# Designing a minibinder for an arginine-rich site on a YlxR domain

A surface crowded with arginines poses an awkward chemical problem. Their side chains are long, flexible and well hydrated, so a binder must repay the cost of holding them still and displacing their water. The target here, a YlxR domain-containing protein from Microbacteriaceae, presents such a surface across its strands, helices and loops.

Target sequence: MEPVRTCVGCRSRAPRSSLLRVVAQDSELVVDPSATRPGRGAWLHPVEECLELALKRRAFGRALRVEGTLDTATIRSQFIRTG

Starting minibinder, 88 residues: SNEEMYRAMYAVAERHAGRRRARRFVNRFMRIARNGGSEDQMFQVMADLTATLSRSQLRAMDRDFARALYFNPEMNDFINDFFDEILD

In silico complex, binder last:
């Protein structure tokens, strides 16, 4: 049975295979495509709407248990380049 | 290794819920994982482990699991999802 995770943007549960893993590295949000980076991960639909919801709601800080400001430039770039 | 991971999970569980619950937790968790059981079954094992803990104890256990499972991202994300649900 396929694992299910909650998208931090829209809060819907979805198959893990349909979501991207996002991690914080040096206070920077990055996509982890292979889902092998150590530490906590947050899961997100690979669509701009869910990314913007998560950023607006500061959902990554809560999900990743990170205090302070997270740099969003890299993850925003990653979505533009795939779009 | 899987043995190292389960030993670390036992240590977290023992610290917060005691030896009896920690042994039961790890044995049930390993059995479900070995036999291809569902995430719902694993959630129930986590729920039984944490049933009597206060919110502050749950937050402490959450942090300890994240540290103990740092190099095991698949398990770490599963445990994190559980704590997100019950601390929400």
């Amino acid at each position: 049975m396929e694992p299910v995770r909650t998208c931090v943007g829209c809060r819907s549960r979805a198959p893990r295979s349909s979501l991207l893993r996002v991690v914080a590295q040096d206070s920077e949000l990055v996509v982890d495509p292979s889902a092998t980076r150590p530490g906590r991960g947050a899961w997100l639909h690979p669509v701009e709407e869910c990314l913007e919801l998560a950023l607006k709601r500061r959902a990554f800080g809560r999900a990743l248990r990170v205090e302070g400001t997270l740099d969003t430039a890299t993850i925003r770039s990653q979505f533009i380049r795939t779009g | 290794s899987n043995e190292e991971m389960y030993r670390a999970m036992y240590a977290v569980a023992e610290r917060h819920a005691g030896r009896r619950r920690a042994r039961r937790f790890v044995n049930r968790f390993m059995r479900i994982a070995r036999n291809g059981g569902s995430e719902d079954q694993m959630f129930q094992v986590m729920a039984d482990l944490t049933a009597t803990l206060s919110r502050s104890q749950l937050r402490a256990m959450d942090r300890d699991f994240a540290r103990a499972l740092y190099f095991n991202p698949e398990m770490n994300d599963f445990i994190n999802d559980f704590f997100d649900e019950i601390l929400d």

All structures and outcomes below come from computation, and none has been measured. Each design makes one replacement in the binder and is compared with the parent sequence, meaning the best design up to that point.

## 1. Lysine in place of Arg63

Binder Arg63, in helix 4, only grazes target Arg40. What happens with lysine in its place?

Prediction: The design ranks about level with the parent sequence, which is retained. Lysine also just brushes Arg40, so exchanging one positive side chain for another probably alters little.

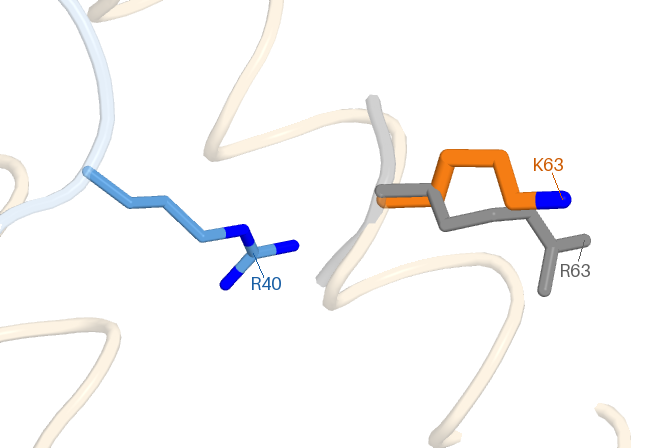
Lysine (orange) in place of binder Arg63 (gray), with target Arg40 (blue). In every panel, a dashed line is a polar contact in that particular model; some don't hold up in repeat predictions, and the text doesn't count them.

## 2. Valine in place of Tyr70

Binder Tyr70, in a loop, rests against target Pro38 and Gly39 and shares a backbone-to-backbone hydrogen bond with Gly39. How does valine fare here?

Prediction: The ranking is essentially unchanged, and Tyr70 stays. Valine gives up the packing but preserves the backbone bond, suggesting that the ring is dispensable.

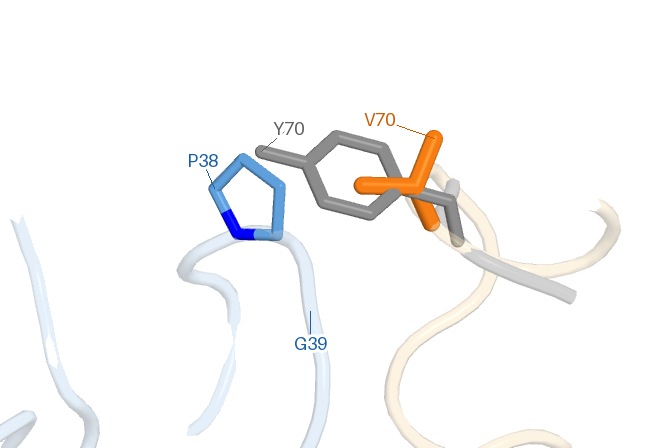
Valine in place of binder Tyr70, with target Pro38 and Gly39.

## 3. Alanine in place of Asn76

In helix 5, binder Asn76 hydrogen-bonds to the backbone of target Gly39. What follows from shortening it to alanine?

Prediction: This design ranks much like the parent sequence and is not adopted. Alanine loses the bond and hardly reaches Gly39, so the bond seems to contribute little in this setting.

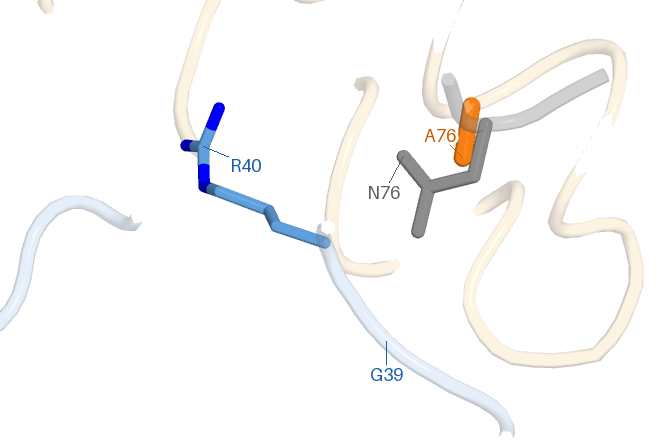
Alanine in place of binder Asn76, with target Gly39 and Arg40.

## 4. Histidine in place of Tyr70

Binder Tyr70 lies against target Pro38 and Gly39, with its backbone bonded to the latter. What does the smaller, more polar ring of histidine do?

Prediction: The design ranks far lower, so tyrosine remains. No reliable arrangement of the complex emerges, leaving no contacts to explain the fall. Since valine is tolerated, losing tyrosine's packing is unlikely to be the whole cause.

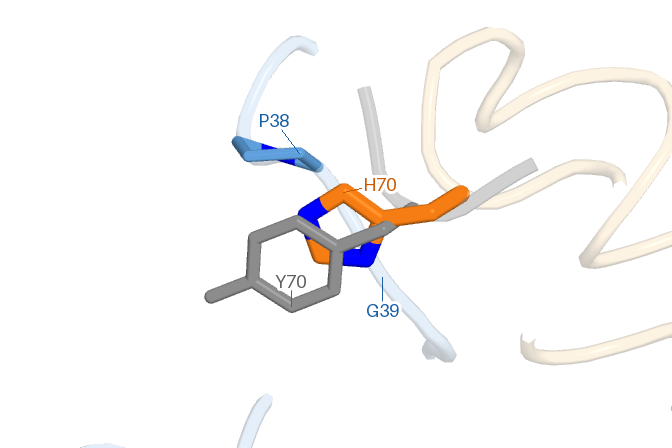
Histidine in place of binder Tyr70, with target Pro38 and Gly39.

## 5. Glutamate in place of Asp84

Binder Asp84, in helix 5, forms a salt bridge with target Arg65. Does lengthening it to glutamate change the ranking?

Prediction: The ranking hardly moves, and the parent sequence stands. Glutamate makes the same bridge, while binder Glu74 gains packing against target Arg16. The flexible Arg65 can probably accommodate either length.

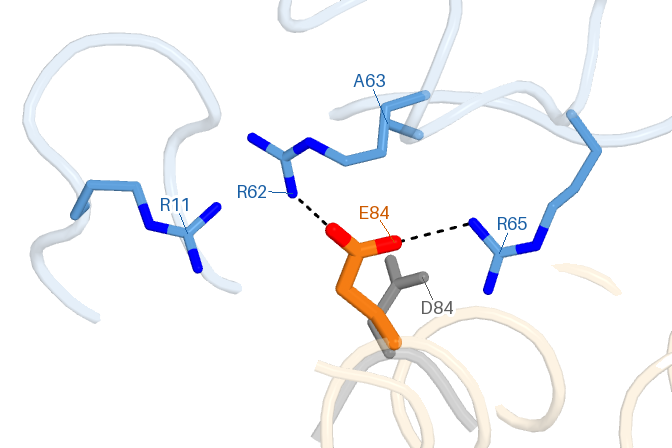
Glutamate in place of binder Asp84, with target Arg11, Arg62, Ala63 and Arg65.

## 6. Arginine in place of Glu85

Binder Glu85, in helix 5, has no lasting contact with the target. What comes of reversing its charge with arginine?

Prediction: This design ranks far higher and becomes the parent sequence. Arg85 lies against target Arg13 despite their like charges, while binder Asp77 loses its packing against target Gly41. Arginines can stack their flat guanidinium groups, which may help here, although the contacts do not fully explain so large a gain.

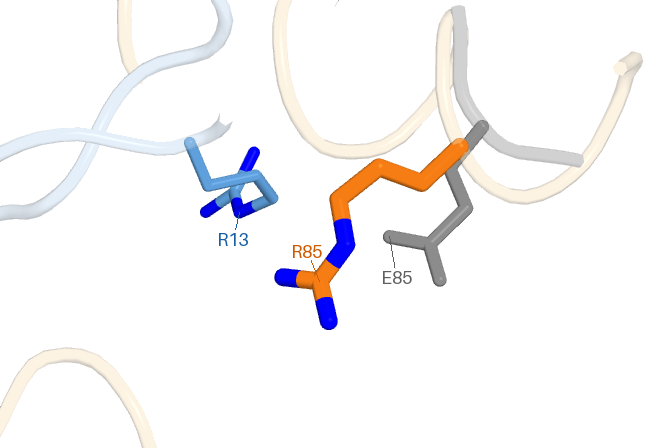
Arginine in place of binder Glu85, with target Arg13.

## 7. Tyrosine in place of Glu39

From helix 3, binder Glu39 leans on target Pro3 and forms a salt bridge with target Arg5. How does tyrosine compare?

Prediction: Tyrosine ranks far lower and is set aside. It lies against target Val4 and Arg13 instead. Among other shifts, binder Asp81 loses its bridge to Arg13 and binder Asp40 gains one. A bulky, neutral ring probably unsettles the surrounding charge pairs.

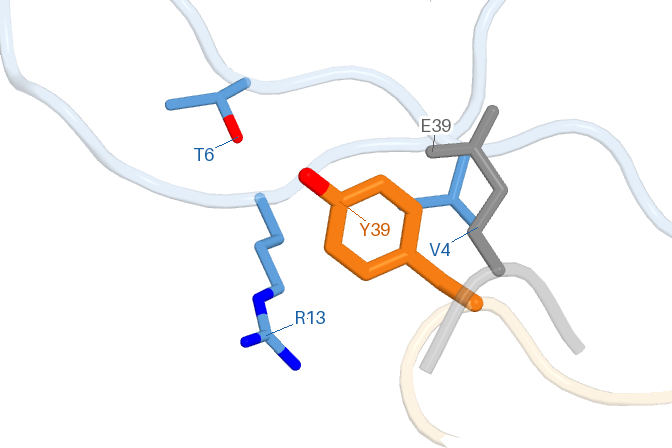
Tyrosine in place of binder Glu39, with target Val4, Thr6 and Arg13 and the old binder overlaid on the new pose.

## 8. Aspartate in place of Glu39

Binder Glu39 reaches target Pro3 and Arg5. What happens with aspartate, which carries the same charge on a shorter side chain?

Prediction: The design ranks far lower, and Glu39 is kept. Aspartate only skims target Val4 and Arg13, and binder Asn76 loses its hydrogen bond and packing with target Arg40. Charge alone appears insufficient at position 39.

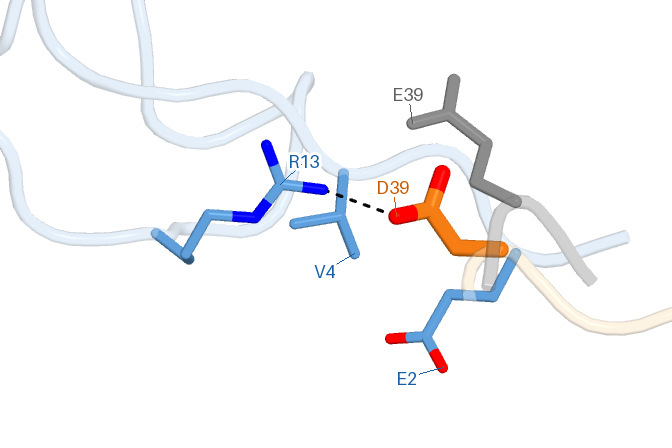
Aspartate in place of binder Glu39, with target Glu2, Val4 and Arg13 and the old binder overlaid on the new pose.

## 9. Glycine in place of Asn80

Binder Asn80, in helix 5, rests against target Arg40 and hydrogen-bonds to the target's Arg40, Arg65 and the backbone at Gly41 and Ala63. What results when glycine removes the side chain?

Prediction: The design ranks higher, and Gly80 joins Arg85 in the parent sequence. Its backbone bonds to target Arg65. The backbone of binder Asn76 now bonds to target Arg40 and binder Asp77 settles back against target Gly41, though binder Ala66 parts from Arg40. The freed space may let the helix seat more comfortably.

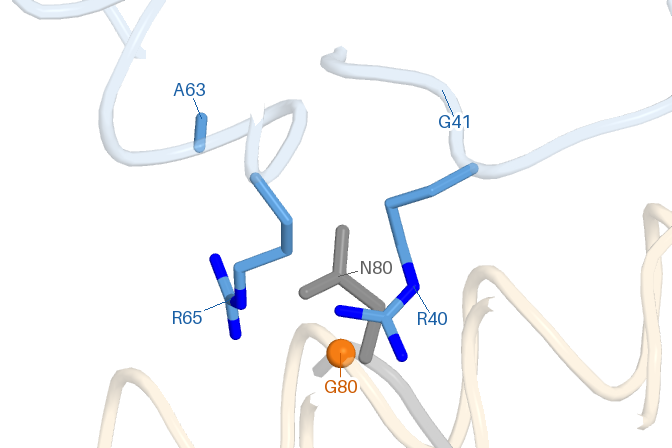
Glycine in place of binder Asn80, with target Arg40, Gly41, Ala63 and Arg65.

## 10. Glutamine in place of Asp62

Binder Asp62, in helix 4, forms salt bridges with target Arg40 and Arg65 and sits against the latter. How does neutral glutamine fare?

Prediction: It ranks far lower, so Asp62 stays. The binder cannot be placed on the target with confidence, and there are no new contacts to interpret. A plausible cause is the loss of the negative charge that these arginines share.

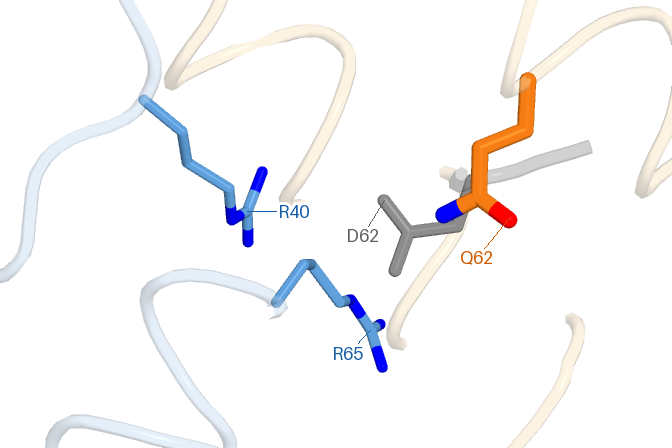
Glutamine in place of binder Asp62, with target Arg40 and Arg65.

## 11. Serine in place of Glu39

Binder Glu39 still touches target Pro3 and pairs with target Arg5. What is the effect of a small, polar serine?

Prediction: Serine ranks lower and is not carried forward. It makes only glancing contact with target Val4 and Arg13, and binder Asp81 no longer rests on Arg5. The backbone of binder Glu74 gains a bond to Arg5, but this apparently cannot substitute for glutamate's reach and charge.

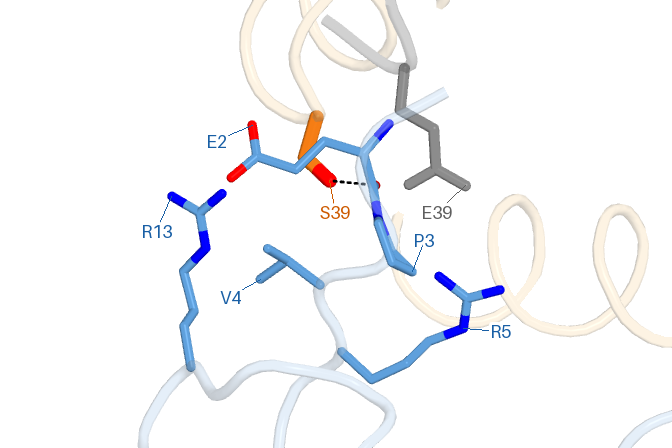
Serine in place of binder Glu39, with target Pro3, Val4, Arg5 and Arg13.

## 12. Tryptophan in place of Gly80

Binder Gly80 meets target Arg65 through a backbone hydrogen bond. What happens when tryptophan occupies this position?

Prediction: The design ranks far lower, leaving glycine in place. The ring contacts target Val8, Arg40 and Ala63, but the Asn76 and Asp77 contacts that the binder gained with glycine disappear. Binder Asp84 also switches its bridge from target Arg65 to Arg11. The bulk probably pushes helix 5 out of position.

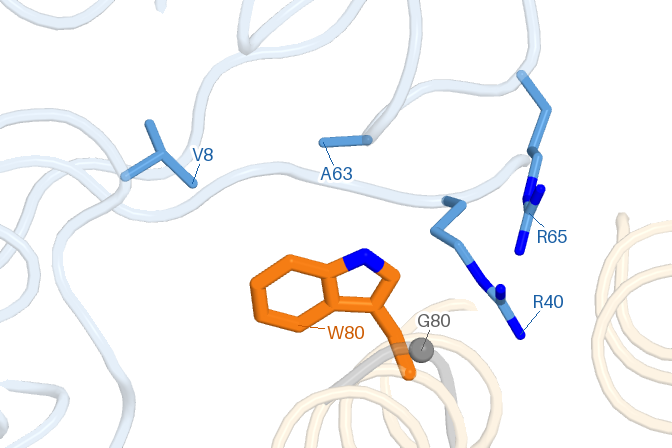
Tryptophan in place of binder Gly80, with target Val8, Arg40, Ala63 and Arg65.

## 13. Isoleucine in place of Phe71

Binder Phe71, in a loop, lightly brushes target Pro38. How does isoleucine compare?

Prediction: The two rank about equally, and phenylalanine is retained. Isoleucine makes no persistent target contact, which suggests that this position is peripheral.

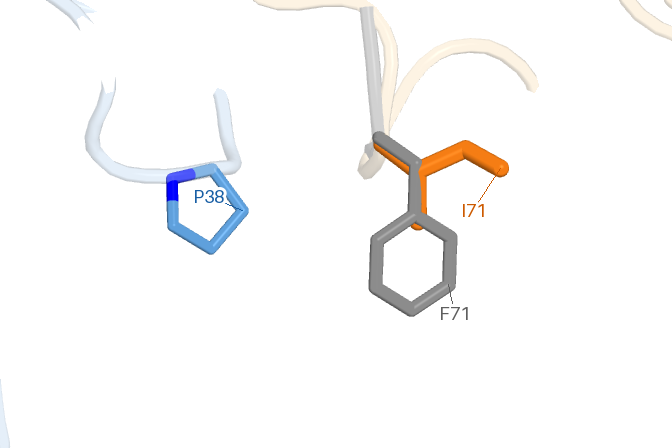
Isoleucine in place of binder Phe71, with target Pro38.

## 14. Aspartate in place of Glu39, with Gly80 present

Binder Glu39 contacts target Pro3 and Arg5 in a parent sequence that now carries Gly80. How does aspartate fare in this setting?

Prediction: Again it ranks far lower, and glutamate stays. This time aspartate keeps the Arg5 bridge and bonds to the backbone of target Val4, but misses Pro3. Binder Asp81 and Arg85 lose their packing against target Arg5 and Arg13, respectively. The shorter acid may reach its partner only at the expense of the fit nearby.

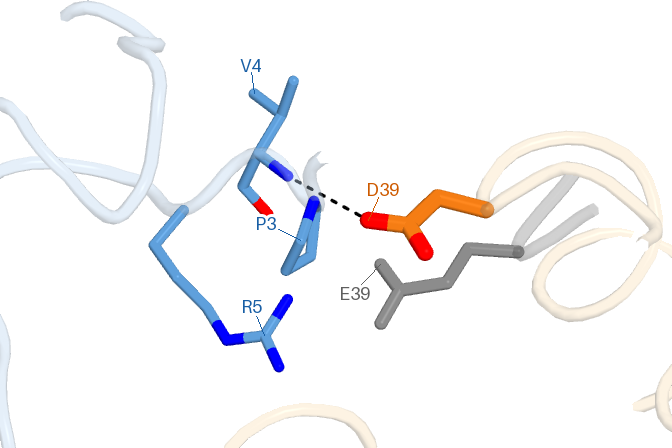
Aspartate in place of binder Glu39, with target Pro3, Val4 and Arg5.

## 15. Glutamate in place of Asp77

Binder Asp77, in helix 5, forms a salt bridge with target Arg21. It also hydrogen-bonds to target Trp43 and the Gly41 backbone, nestling against both. What does the longer glutamate do?

Prediction: This design ranks far lower and is dropped. Glutamate reproduces those interactions, while binder Pro73 loses contact with target Thr36 and Arg37. The extra length may displace the start of the helix, but the contacts scarcely account for the size of the fall.

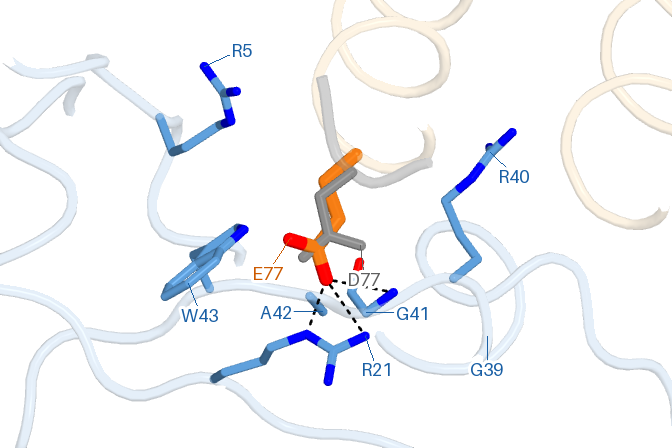
Glutamate in place of binder Asp77, with target residues including Arg21, Gly41 and Trp43.

## 16. Leucine in place of Asn76

Binder Asn76 now lies against target Arg40 and hydrogen-bonds to it through both side chain and backbone. What follows from nonpolar leucine?

Prediction: Leucine ranks lower, so asparagine remains. It rests against target Gly39 and Arg40 without those bonds. Some contacts form elsewhere, but binder Asp81 and Arg85 lose packing against target Arg5 and Arg13. Since alanine is tolerated in the starting sequence, the cost may come from leucine's bulk or from bonds that matter only in this parent sequence.

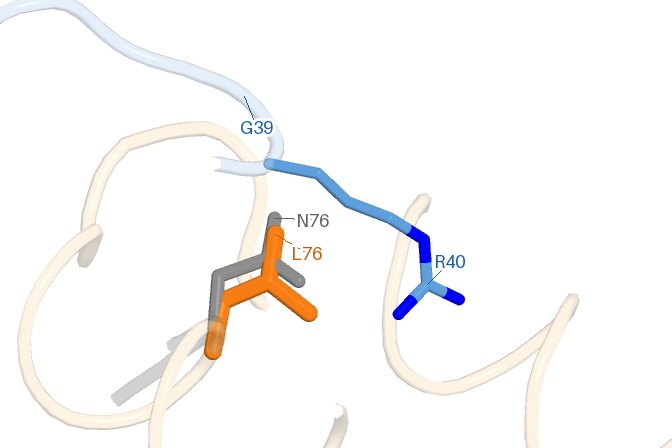
Leucine in place of binder Asn76, with target Gly39 and Arg40.

## 17. Phenylalanine in place of Asp84

Binder Asp84 pairs its charge with target Arg65. What happens with the uncharged ring of phenylalanine?

Prediction: The design ranks higher, and Phe84 enters the parent sequence. The ring covers target Thr6, Val8 and Ala63. Binder Arg59 and Arg63 approach target Arg65 and binder Ala66 returns to target Arg40, while binder Gly80 loses its backbone bond and Pro73 its packing. Burying this largely nonpolar patch probably outweighs the lost salt bridge.

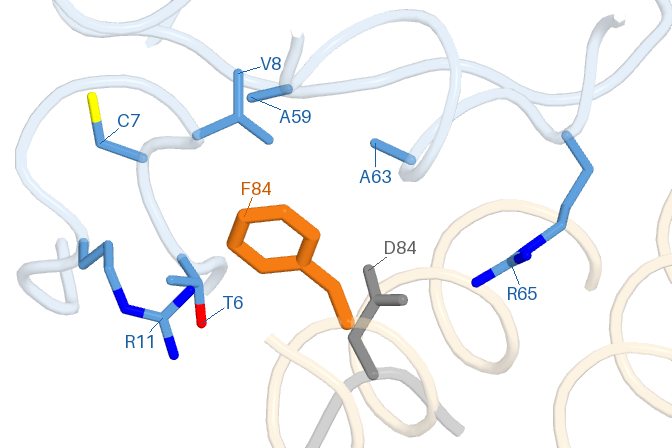
Phenylalanine in place of binder Asp84, with target residues including Thr6, Val8, Ala63 and Arg65.

## 18. Lysine in place of Glu74

Binder Glu74, early in helix 5, forms a salt bridge with target Arg16. What does reversing the charge with lysine do?

Prediction: The ranking stays about the same, and Glu74 is kept. Lysine loses the bridge and merely grazes target Arg5. The original pair may be exposed enough to water that it contributes little.

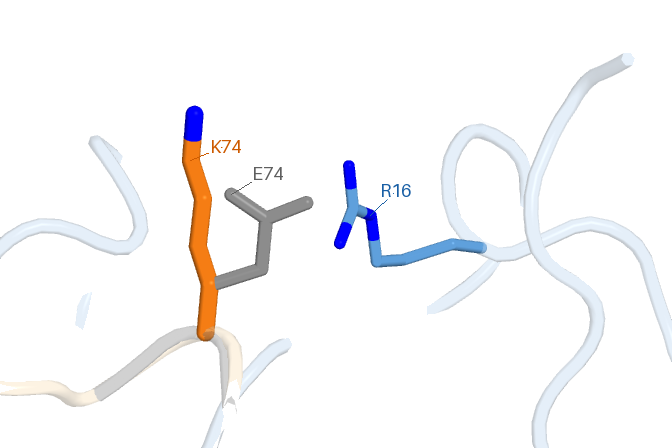
Lysine in place of binder Glu74, with target Arg16.

## The highest-ranking design

The best design carries glycine in place of Asn80, phenylalanine in place of Asp84 and arginine in place of Glu85. It ranks far higher than the start, and its interface is predicted with confidence.

Final sequence: SNEEMYRAMYAVAERHAGRRRARRFVNRFMRIARNGGSEDQMFQVMADLTATLSRSQLRAMDRDFARALYFNPEMNDFIGDFFFRILD

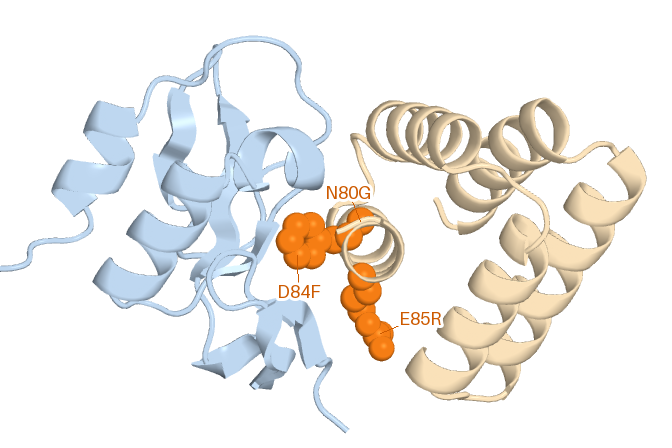
The final complex, with the target pale blue, the binder pale orange and the side chains that differ from the start as orange spheres.

## What this target wants from a binder

The predictions favor precisely placed acids on the binder: Glu39 for target Pro3 and Arg5, Asp62 for target Arg40 and Arg65, and Asp77 for target Arg21, Gly41 and Trp43. They disfavor neutralizing position 39 or 62, and even exchanging one acid for the other at 39 or 77.

Along binder helix 5, they favor glycine at 80, an aromatic ring at 84 over target Thr6, Val8 and Ala63, and arginine at 85 beside target Arg13. They argue against tryptophan at 80, leucine at 76 and histidine in the loop at 70, whereas binder positions 63, 71 and 74 tolerate the replacements tried. For all its positive charge, this site is predicted to prefer a few well-positioned acids combined with a closely fitting helix.